The site on protein yippee-like PJ691.02 of Schizosaccharomyces pombe posed a mixed chemical problem: lysines and arginines lay among histidines, hydrophobic side chains and loop backbone, so an antibody Fv had to accommodate charged, polar and apolar groups together. All structures and binding outcomes were computed, and none was tested by experiment.

Target sequence: MGRYYPVHLKSRCYVCAKCKTHLAFKGHLLSHDYRGKNGPACLFKRVENVIEMEPKTEQMSTGRFIVRHIHCCRCHTYIGWKYVSSYEPSQKFKDGHYILEMQDAVLQRDDPEPDDCFIHPPITFLSSSFS

Starting Fv: VH: QITLKESGPTLVKPTQTLTLTCTFSGFSPSDGVISFSWIRQPPGKALEWLASISEYGMISYNPSLKSRLTVTKDTSKNQVVLTMTNMDPVDTATYYCARGETLNLHYWGQGTLVTVSS VL: DIQMTQSPSSLSTSVGDRVTITCRASQDVEDDLAWYQQKPGKAPKLLIYDADILASGVASRFSGSGSGTDFTFTISSLQPEDVATYFCQQSFSSPYTFGQGTKLEIK

In silico complex, binder last:
Amino acid sequence: MGRYYPVHLKSRCYVCAKCKTHLAFKGHLLSHDYRGKNGPACLFKRVENVIEMEPKTEQMSTGRFIVRHIHCCRCHTYIGWKYVSSYEPSQKFKDGHYILEMQDAVLQRDDPEPDDCFIHPPITFLSSSFS
Amino acid sequence: QITLKESGPTLVKPTQTLTLTCTFSGFSPSDGVISFSWIRQPPGKALEWLASISEYGMISYNPSLKSRLTVTKDTSKNQVVLTMTNMDPVDTATYYCARGETLNLHYWGQGTLVTVSS
Amino acid sequence: DIQMTQSPSSLSTSVGDRVTITCRASQDVEDDLAWYQQKPGKAPKLLIYDADILASGVASRFSGSGSGTDFTFTISSLQPEDVATYFCQQSFSSPYTFGQGTKLEIK
Repeated sequence: MGRYYPVHLKSRCYVCAKCKTHLAFKGHLLSHDYRGKNGPACLFKRVENVIEMEPKTEQMSTGRFIVRHIHCCRCHTYIGWKYVSSYEPSQKFKDGHYILEMQDAVLQRDDPEPDDCFIHPPITFLSSSFS
Repeated sequence: QITLKESGPTLVKPTQTLTLTCTFSGFSPSDGVISFSWIRQPPGKALEWLASISEYGMISYNPSLKSRLTVTKDTSKNQVVLTMTNMDPVDTATYYCARGETLNLHYWGQGTLVTVSS
Repeated sequence: DIQMTQSPSSLSTSVGDRVTITCRASQDVEDDLAWYQQKPGKAPKLLIYDADILASGVASRFSGSGSGTDFTFTISSLQPEDVATYFCQQSFSSPYTFGQGTKLEIK
């Protein structure tokens, strides 16, 4: 089983409310104008350090979607979903983008504290170049 | 260097439809999501956000004006177009286009004054 | 809609003085607040974003602070070229509303 190290993001980022794992760079925020199951939610271009669950078809207020629910990779807290595919043509801009529920993801305004775990990219056989 | 320029009519009559084009040029590297916005400013008054469109085609409209606004983007022409229907004298304002990251407005056009009068 | 209220509405002070302008949001906007400078006949210019980050090419005498509902914009030492109207804007929730502006003049 492979070893994962969470990715470290730039200082203005959203972190897991429970364990402070970095989840999303604020520069990738697309909109605050969403709602999740438990309150306000935000749409992001990319997120990091999440586990994506199996795809499911869900009916939402804006239409039907295939989504993958996402959990924090460190503490496994539910944090939102990924839009895999949108059935409605007007909603296709969501495809490949992520929702974070703001109850479970909080903005970290300052640089991470010095005692955060060092995070590097997931381990692969590219830990050094052989060319 | 990014530049933006608004073009379109400077005088329209009440009930007419206004179409403004924002032509942008230049390049700026960006880590964040690029978006284009339309903002207006009546003479001597506050700025009012009208609409935004992201590089991914996500569109947001000011809810109070949503039924009158349409924003489109033509990336092949480097243009963003605003259409506003049923113009009224209270819509007289300088109209700006702006480009930014994460909804911040880093680059602005010079603006175009649109007067709505009989 | 989130209402942005600036204070004061106008301010007259001397070159070299410290200038403070406040902006209050009607509800929590986290750090999603920007400050713009607008000189007569010109487009606004972004000075501060994310409440306290200085935009590229902006003089270091400008700064911002605050989070949530109460925000402050500061010019540490007023210069003649700083005569302008200053606006805050929240980008937390649509519509992305501006404050009514603060007109800054030199005595």

Binder residues carry the prefix H: (heavy) or L: (light) and are numbered sequentially along each chain; unprefixed residues belong to the target. Each mutant was made from, and compared with, the incumbent, the best design so far. Its swaps were carried forward only where stated.

H:D31N was predicted to bind slightly more weakly. In CDR-H1, the aspartate had rested against F25 and made a backbone hydrogen bond to H28, whereas asparagine only grazed the target. Nearby H:V33 lost its backbone bond to G27, suggesting a less well seated loop.

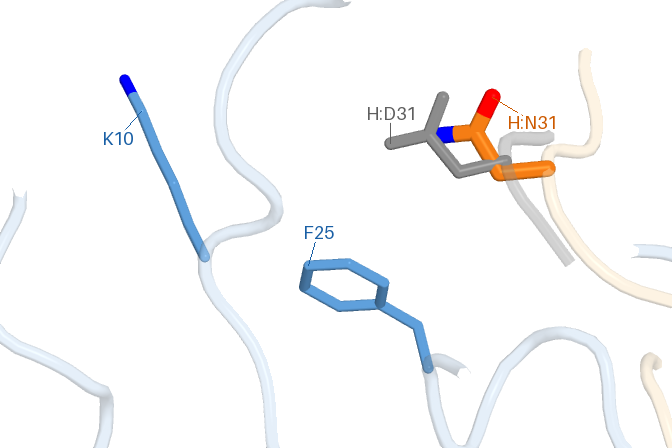
H:D31N with target K10 and F25; close-ups show the old side chain in gray, the new in orange and target residues in blue. Here and below, any dashes link polar atoms that lie close in one sampled model; the discussion ignores those that don't recur across predictions.

Together, H:M58L, H:T102F, L:D32S and L:S94H were predicted to diminish binding. Leucine kept methionine's partners, phenylalanine met H32 instead of G27, and histidine bonded to D33. Serine replaced a salt bridge to K26 with a hydrogen bond, and L:D31 lost its bridge to R109. No single swap could be blamed.

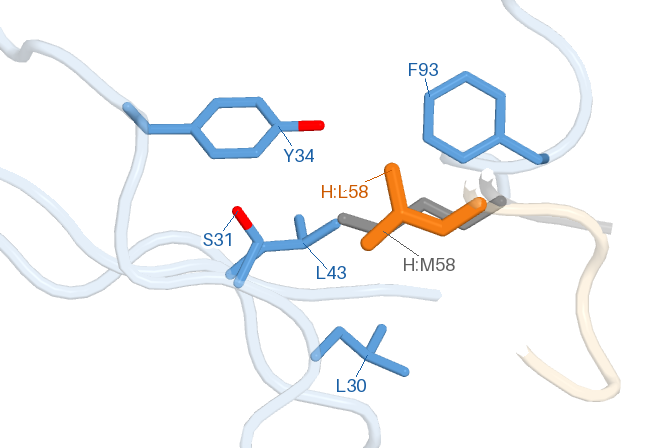
H:M58L with target L30, S31, Y34, L43 and F93.

With H:D31L and L:I53Q, predicted binding was essentially unchanged. Leucine preserved the F25 contact and the backbone bond to H28, while glutamine in CDR-L2 largely released R12. Charge at H:31 therefore seemed dispensable in this background.

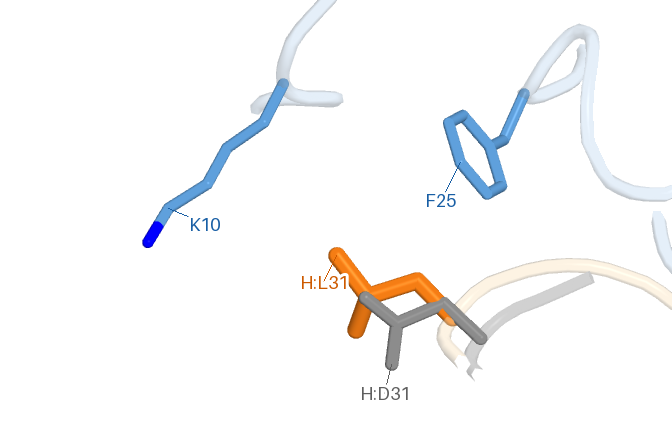
H:D31L beside target K10 and F25.

H:Y56G with H:S60K was predicted to bind more tightly and became the incumbent. Glycine gave up tyrosine's contacts with K45 and H97, but lysine, replacing an idle serine, hydrogen-bonded to S31 and formed a salt bridge with D33. H:E55 also paired with K45. Better charge matching across CDR-H2 was a plausible reason, although neither swap was isolated.

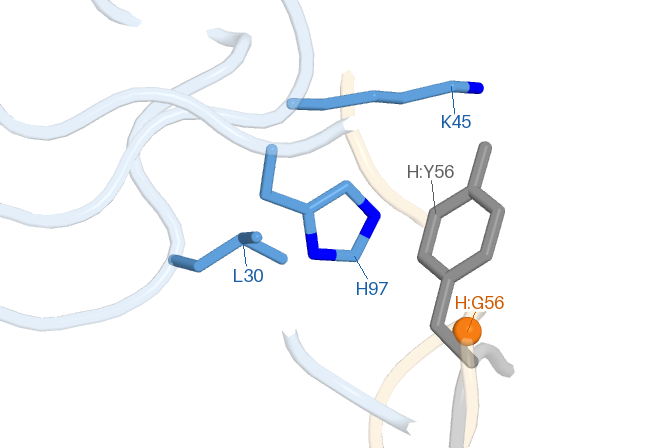
H:Y56G with target L30, K45 and H97.

Combining L:E30T, L:D31W, L:D50L and L:S91N was predicted to destabilize the complex. Threonine and tryptophan lay against L107 and R109, and asparagine brushed H32, but the hydrogen bond to Y14 and the aspartates' bridges to R12 and K26 disappeared, and the pose shifted. Packing apparently substituted poorly for charge on this basic patch.

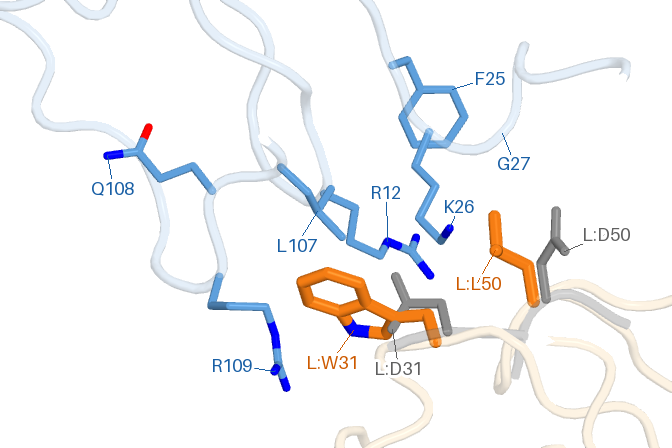
L:D31W and L:D50L near target R12, K26, L107 and R109, with the old binder overlaid on the new pose.

For L:D52E, L:F92Q, L:S93M and L:S94A, predicted binding was reduced. The longer glutamate reached R109 as well as R12, but approached the like-charged D110. In CDR-L3, glutamine still engaged H32, while methionine forfeited serine's hydrogen bond to D33. Repulsion and the lost bond may both have contributed.

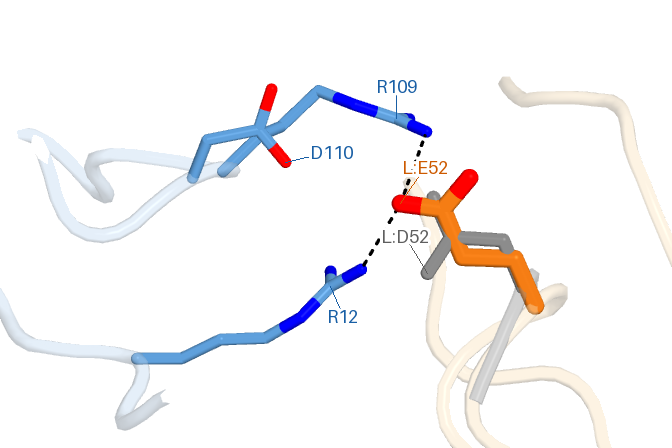
L:D52E with target R12, R109 and D110.

L:D32S alone was predicted to boost binding and was retained. This CDR-L1 aspartate had bridged to K26 and hydrogen-bonded to H32. Serine made a hydrogen bond to K26 instead, and L:F92 gained a backbone bond to H32. The smaller side chain perhaps let CDR-L3 settle against the histidine.

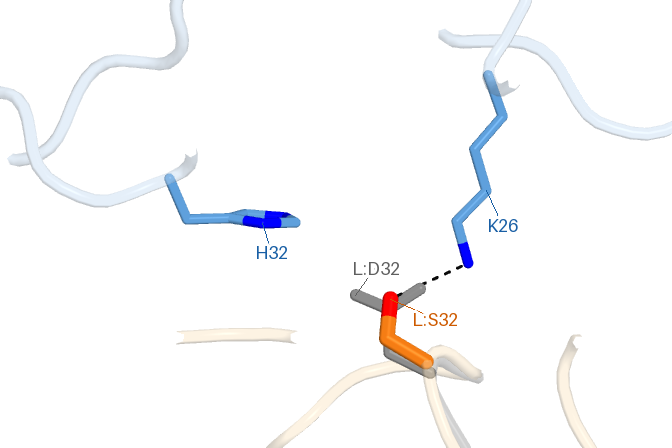
L:D32S with target K26 and H32.

The mutant bearing H:S30T, H:G100A, H:H106F and L:S32D was predicted to bind slightly more weakly. Phenylalanine found L9, threonine skimmed the target's N-terminal segment, and alanine made no lasting contact. Aspartate regained its K26 bridge and H32 bond, while H:E55 lost its bridge to K45, possibly offsetting the added packing.

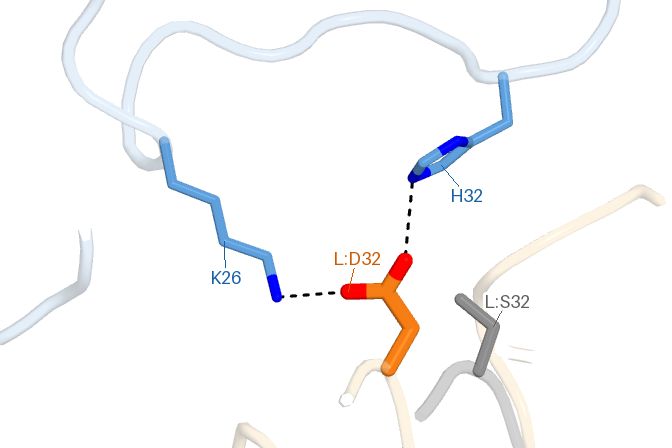
L:S32D with target K26 and H32.

With H:S30T, H:T102G, H:H106F and L:S94T, predicted binding improved slightly, and all four entered the incumbent. In CDR-H3, phenylalanine again met L9, which histidine had not, and glycine loosened the contact with G27. H:T30 only grazed the target, and L:T94 kept serine's bonds to D33. H:P29 now touched H8 and H:D31 bonded to the L9 backbone, gains that may have outweighed H:K60 letting go of S31 and D33.

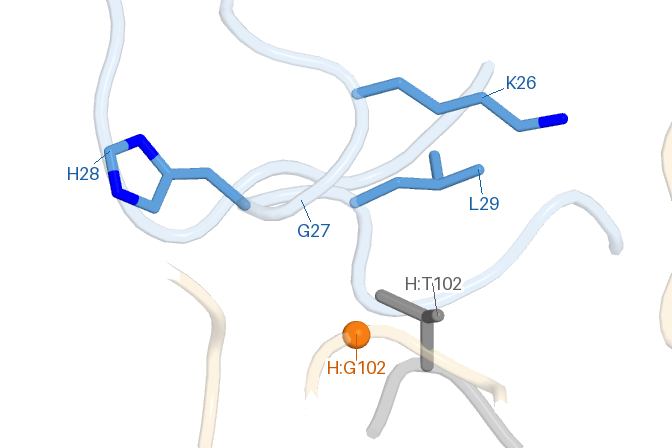
H:T102G with target K26, G27, H28 and L29.

H:D31S with L:D50Q was predicted to be severely damaging. Serine lost the aspartate's hydrogen bonds to the backbone of V7, H8 and L9. Glutamine still touched K26 but could not form a salt bridge, and the Fv adopted a different pose. One or both aspartates probably anchored the incumbent.

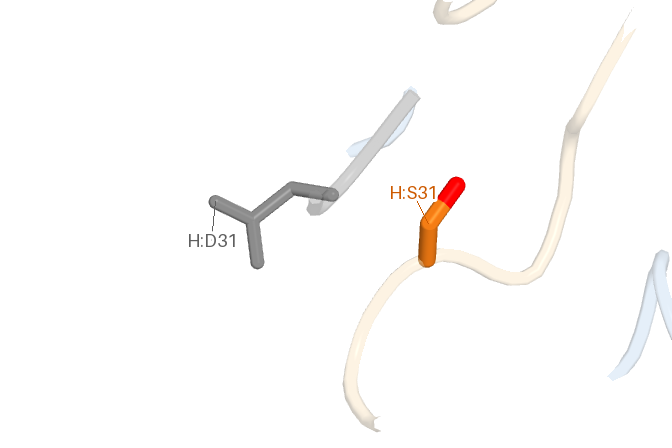
H:D31S with the old binder overlaid on the new pose and no target residue near enough to draw.

The single swap L:S32D was predicted to diminish binding. Aspartate restored the K26 salt bridge and direct contact with H32, so its own contacts did not explain the result. Serine had now been favored in both directions, perhaps because burying another carboxylate here cost more than it returned.

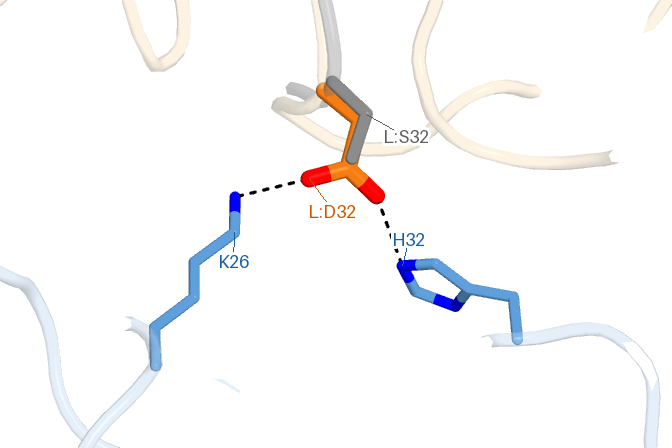
L:S32D beside target K26 and H32.

Pairing H:G32V with L:D31E was predicted to destabilize the complex greatly. Valine pressed on P6, where glycine had lain lightly along L9, G27 and H28. Glutamate retained the bridge to R12 but lost those to K26 and R109. Either added bulk in CDR-H1 or a misplaced charge in CDR-L1 could have been responsible.

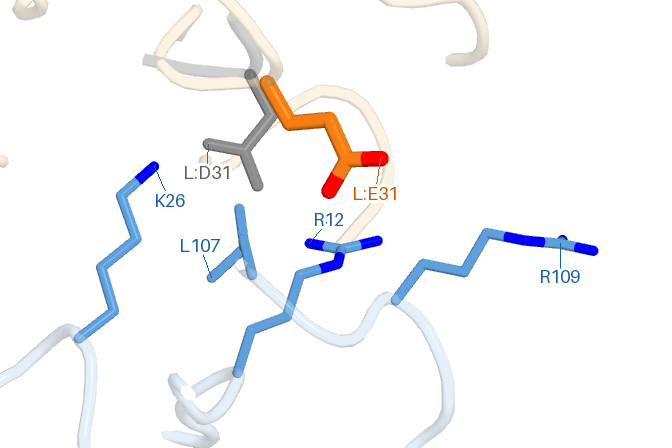
L:D31E with target R12, K26, L107 and R109.

L:T94H was predicted to be tolerated, without gain, so threonine stayed. Histidine lost the backbone bond to D33 but still hydrogen-bonded to that residue and leaned against it. The position seemed to accept polar partners of different sizes.

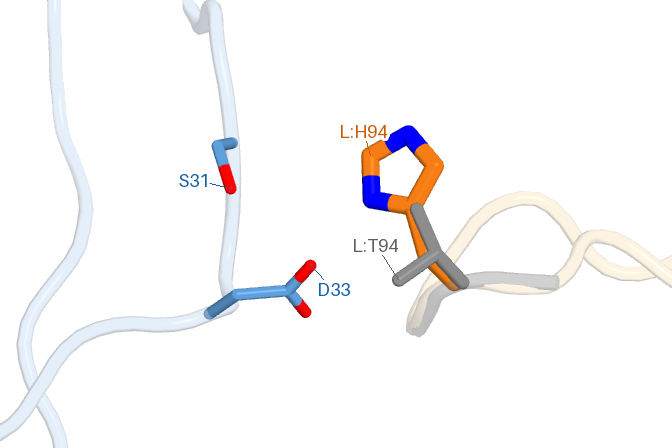
L:T94H with target S31 and D33.

Predicted binding was sharply reduced by H:V33Y, H:M58S, H:G102W and H:L103N. No reliable pose emerged, so the new contacts could not be read. Valine had fitted against H28, L30 and K45, methionine against S31, L43 and F93, and leucine against L29. Crowding by the aromatics and loss of apolar contact were both possible causes.

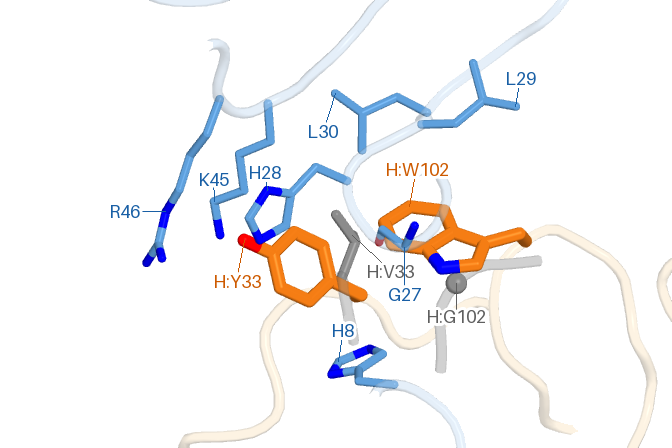
H:V33Y and H:G102W near target H8, G27, H28, L29, L30 and K45.

H:E55L with H:K60S was predicted to bind far more weakly. Glutamate had bridged to K45 and lysine had bonded to the L30 backbone; neither replacement held the target, and the pose shifted. This supported a role for the charged CDR-H2 residues without separating their contributions.

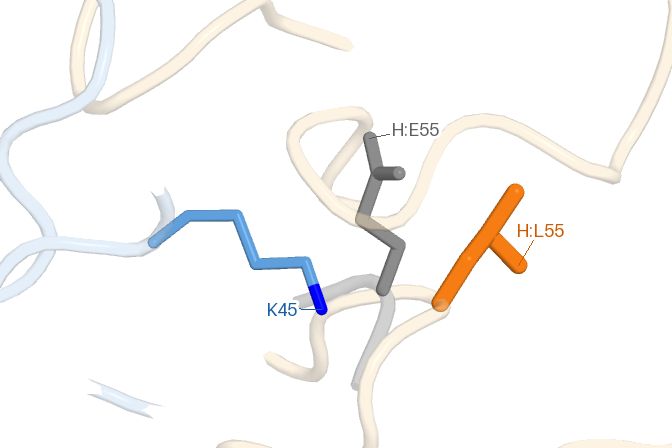
H:E55L beside target K45.

The framework swap L:Y49E left predicted binding about the same. Tyrosine had covered L9 and K10 and bonded to the K10 backbone, whereas glutamate made no persistent contact. Gains elsewhere, including a hydrogen bond from L:E30 to Y14, may have compensated.

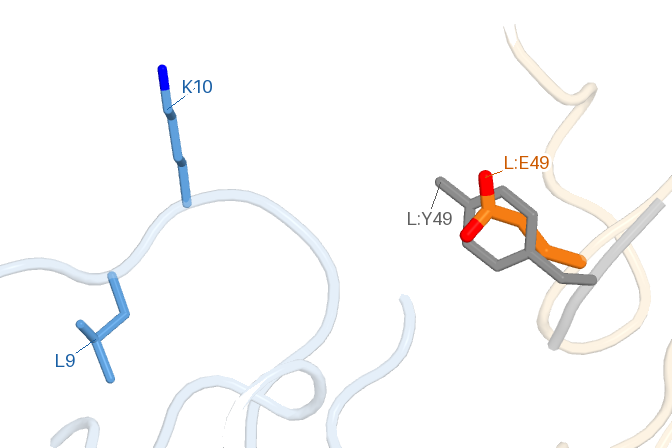
L:Y49E with target L9 and K10.

L:Y49W with L:D52E was predicted to be damaging. Tryptophan kept only the packing against K10, and glutamate still bridged to R12 but came close to D111. Since tyrosine's contacts had appeared dispensable, and both mutants containing L:D52E had placed it near a target acid, repulsion was a reasonable but unproven explanation.

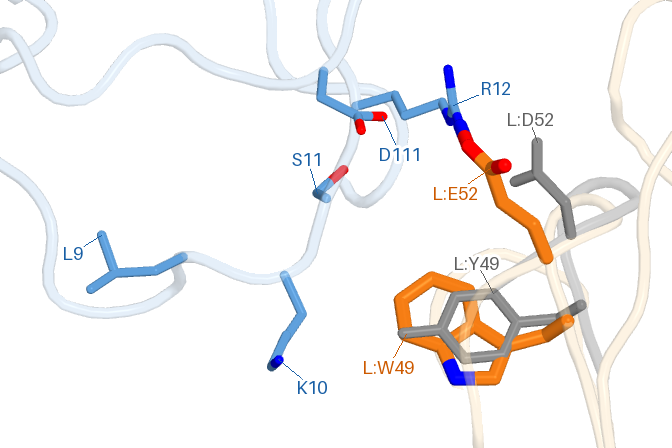
L:Y49W and L:D52E with target L9, K10, S11, R12 and D111.

The best design overall carried H:S30T, H:Y56G, H:S60K, H:T102G, H:H106F, L:D32S and L:S94T. It was predicted to bind far more tightly than the start, with a confidently modelled interface.

Final Fv: VH: QITLKESGPTLVKPTQTLTLTCTFSGFSPTDGVISFSWIRQPPGKALEWLASISEGGMIKYNPSLKSRLTVTKDTSKNQVVLTMTNMDPVDTATYYCARGEGLNLFYWGQGTLVTVSS VL: DIQMTQSPSSLSTSVGDRVTITCRASQDVEDSLAWYQQKPGKAPKLLIYDADILASGVASRFSGSGSGTDFTFTISSLQPEDVATYFCQQSFSTPYTFGQGTKLEIK

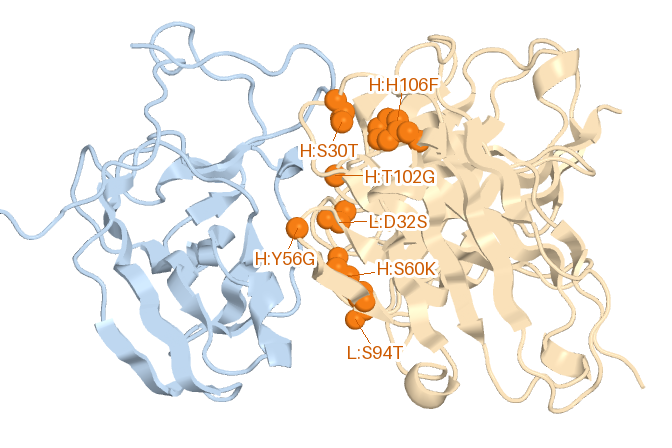
The final complex, with the target in pale blue, the binder in pale orange and side chains that differ from the start as orange spheres.

The predictions favored short acidic side chains at L:31, L:50 and L:52, facing the basic patch of R12, K26 and R109, but a small neutral serine at L:32. They also favored hydrogen-bonding residues at L:93 and L:94 for D33, with L:F92 against H32. On the heavy chain, the preferred arrangement had H:D31 bonding to the backbone from V7 to L9, H:E55 paired with K45 beside a glycine at H:56, and H:K60 reaching the L30 backbone. Apolar contact came from H:V33, H:M58, H:L103 and H:F106, whereas L:49 and L:94 allowed some variation.

The models disfavored aspartate at L:32 despite its salt bridge. On the less direct evidence of combined swaps, they also disfavored neutralizing L:D31 or L:D50, lengthening L:D31 or L:D52, removing the charges at H:55 and H:60, and adding bulk at H:32, H:33 or H:102, where the binder ran close to G27.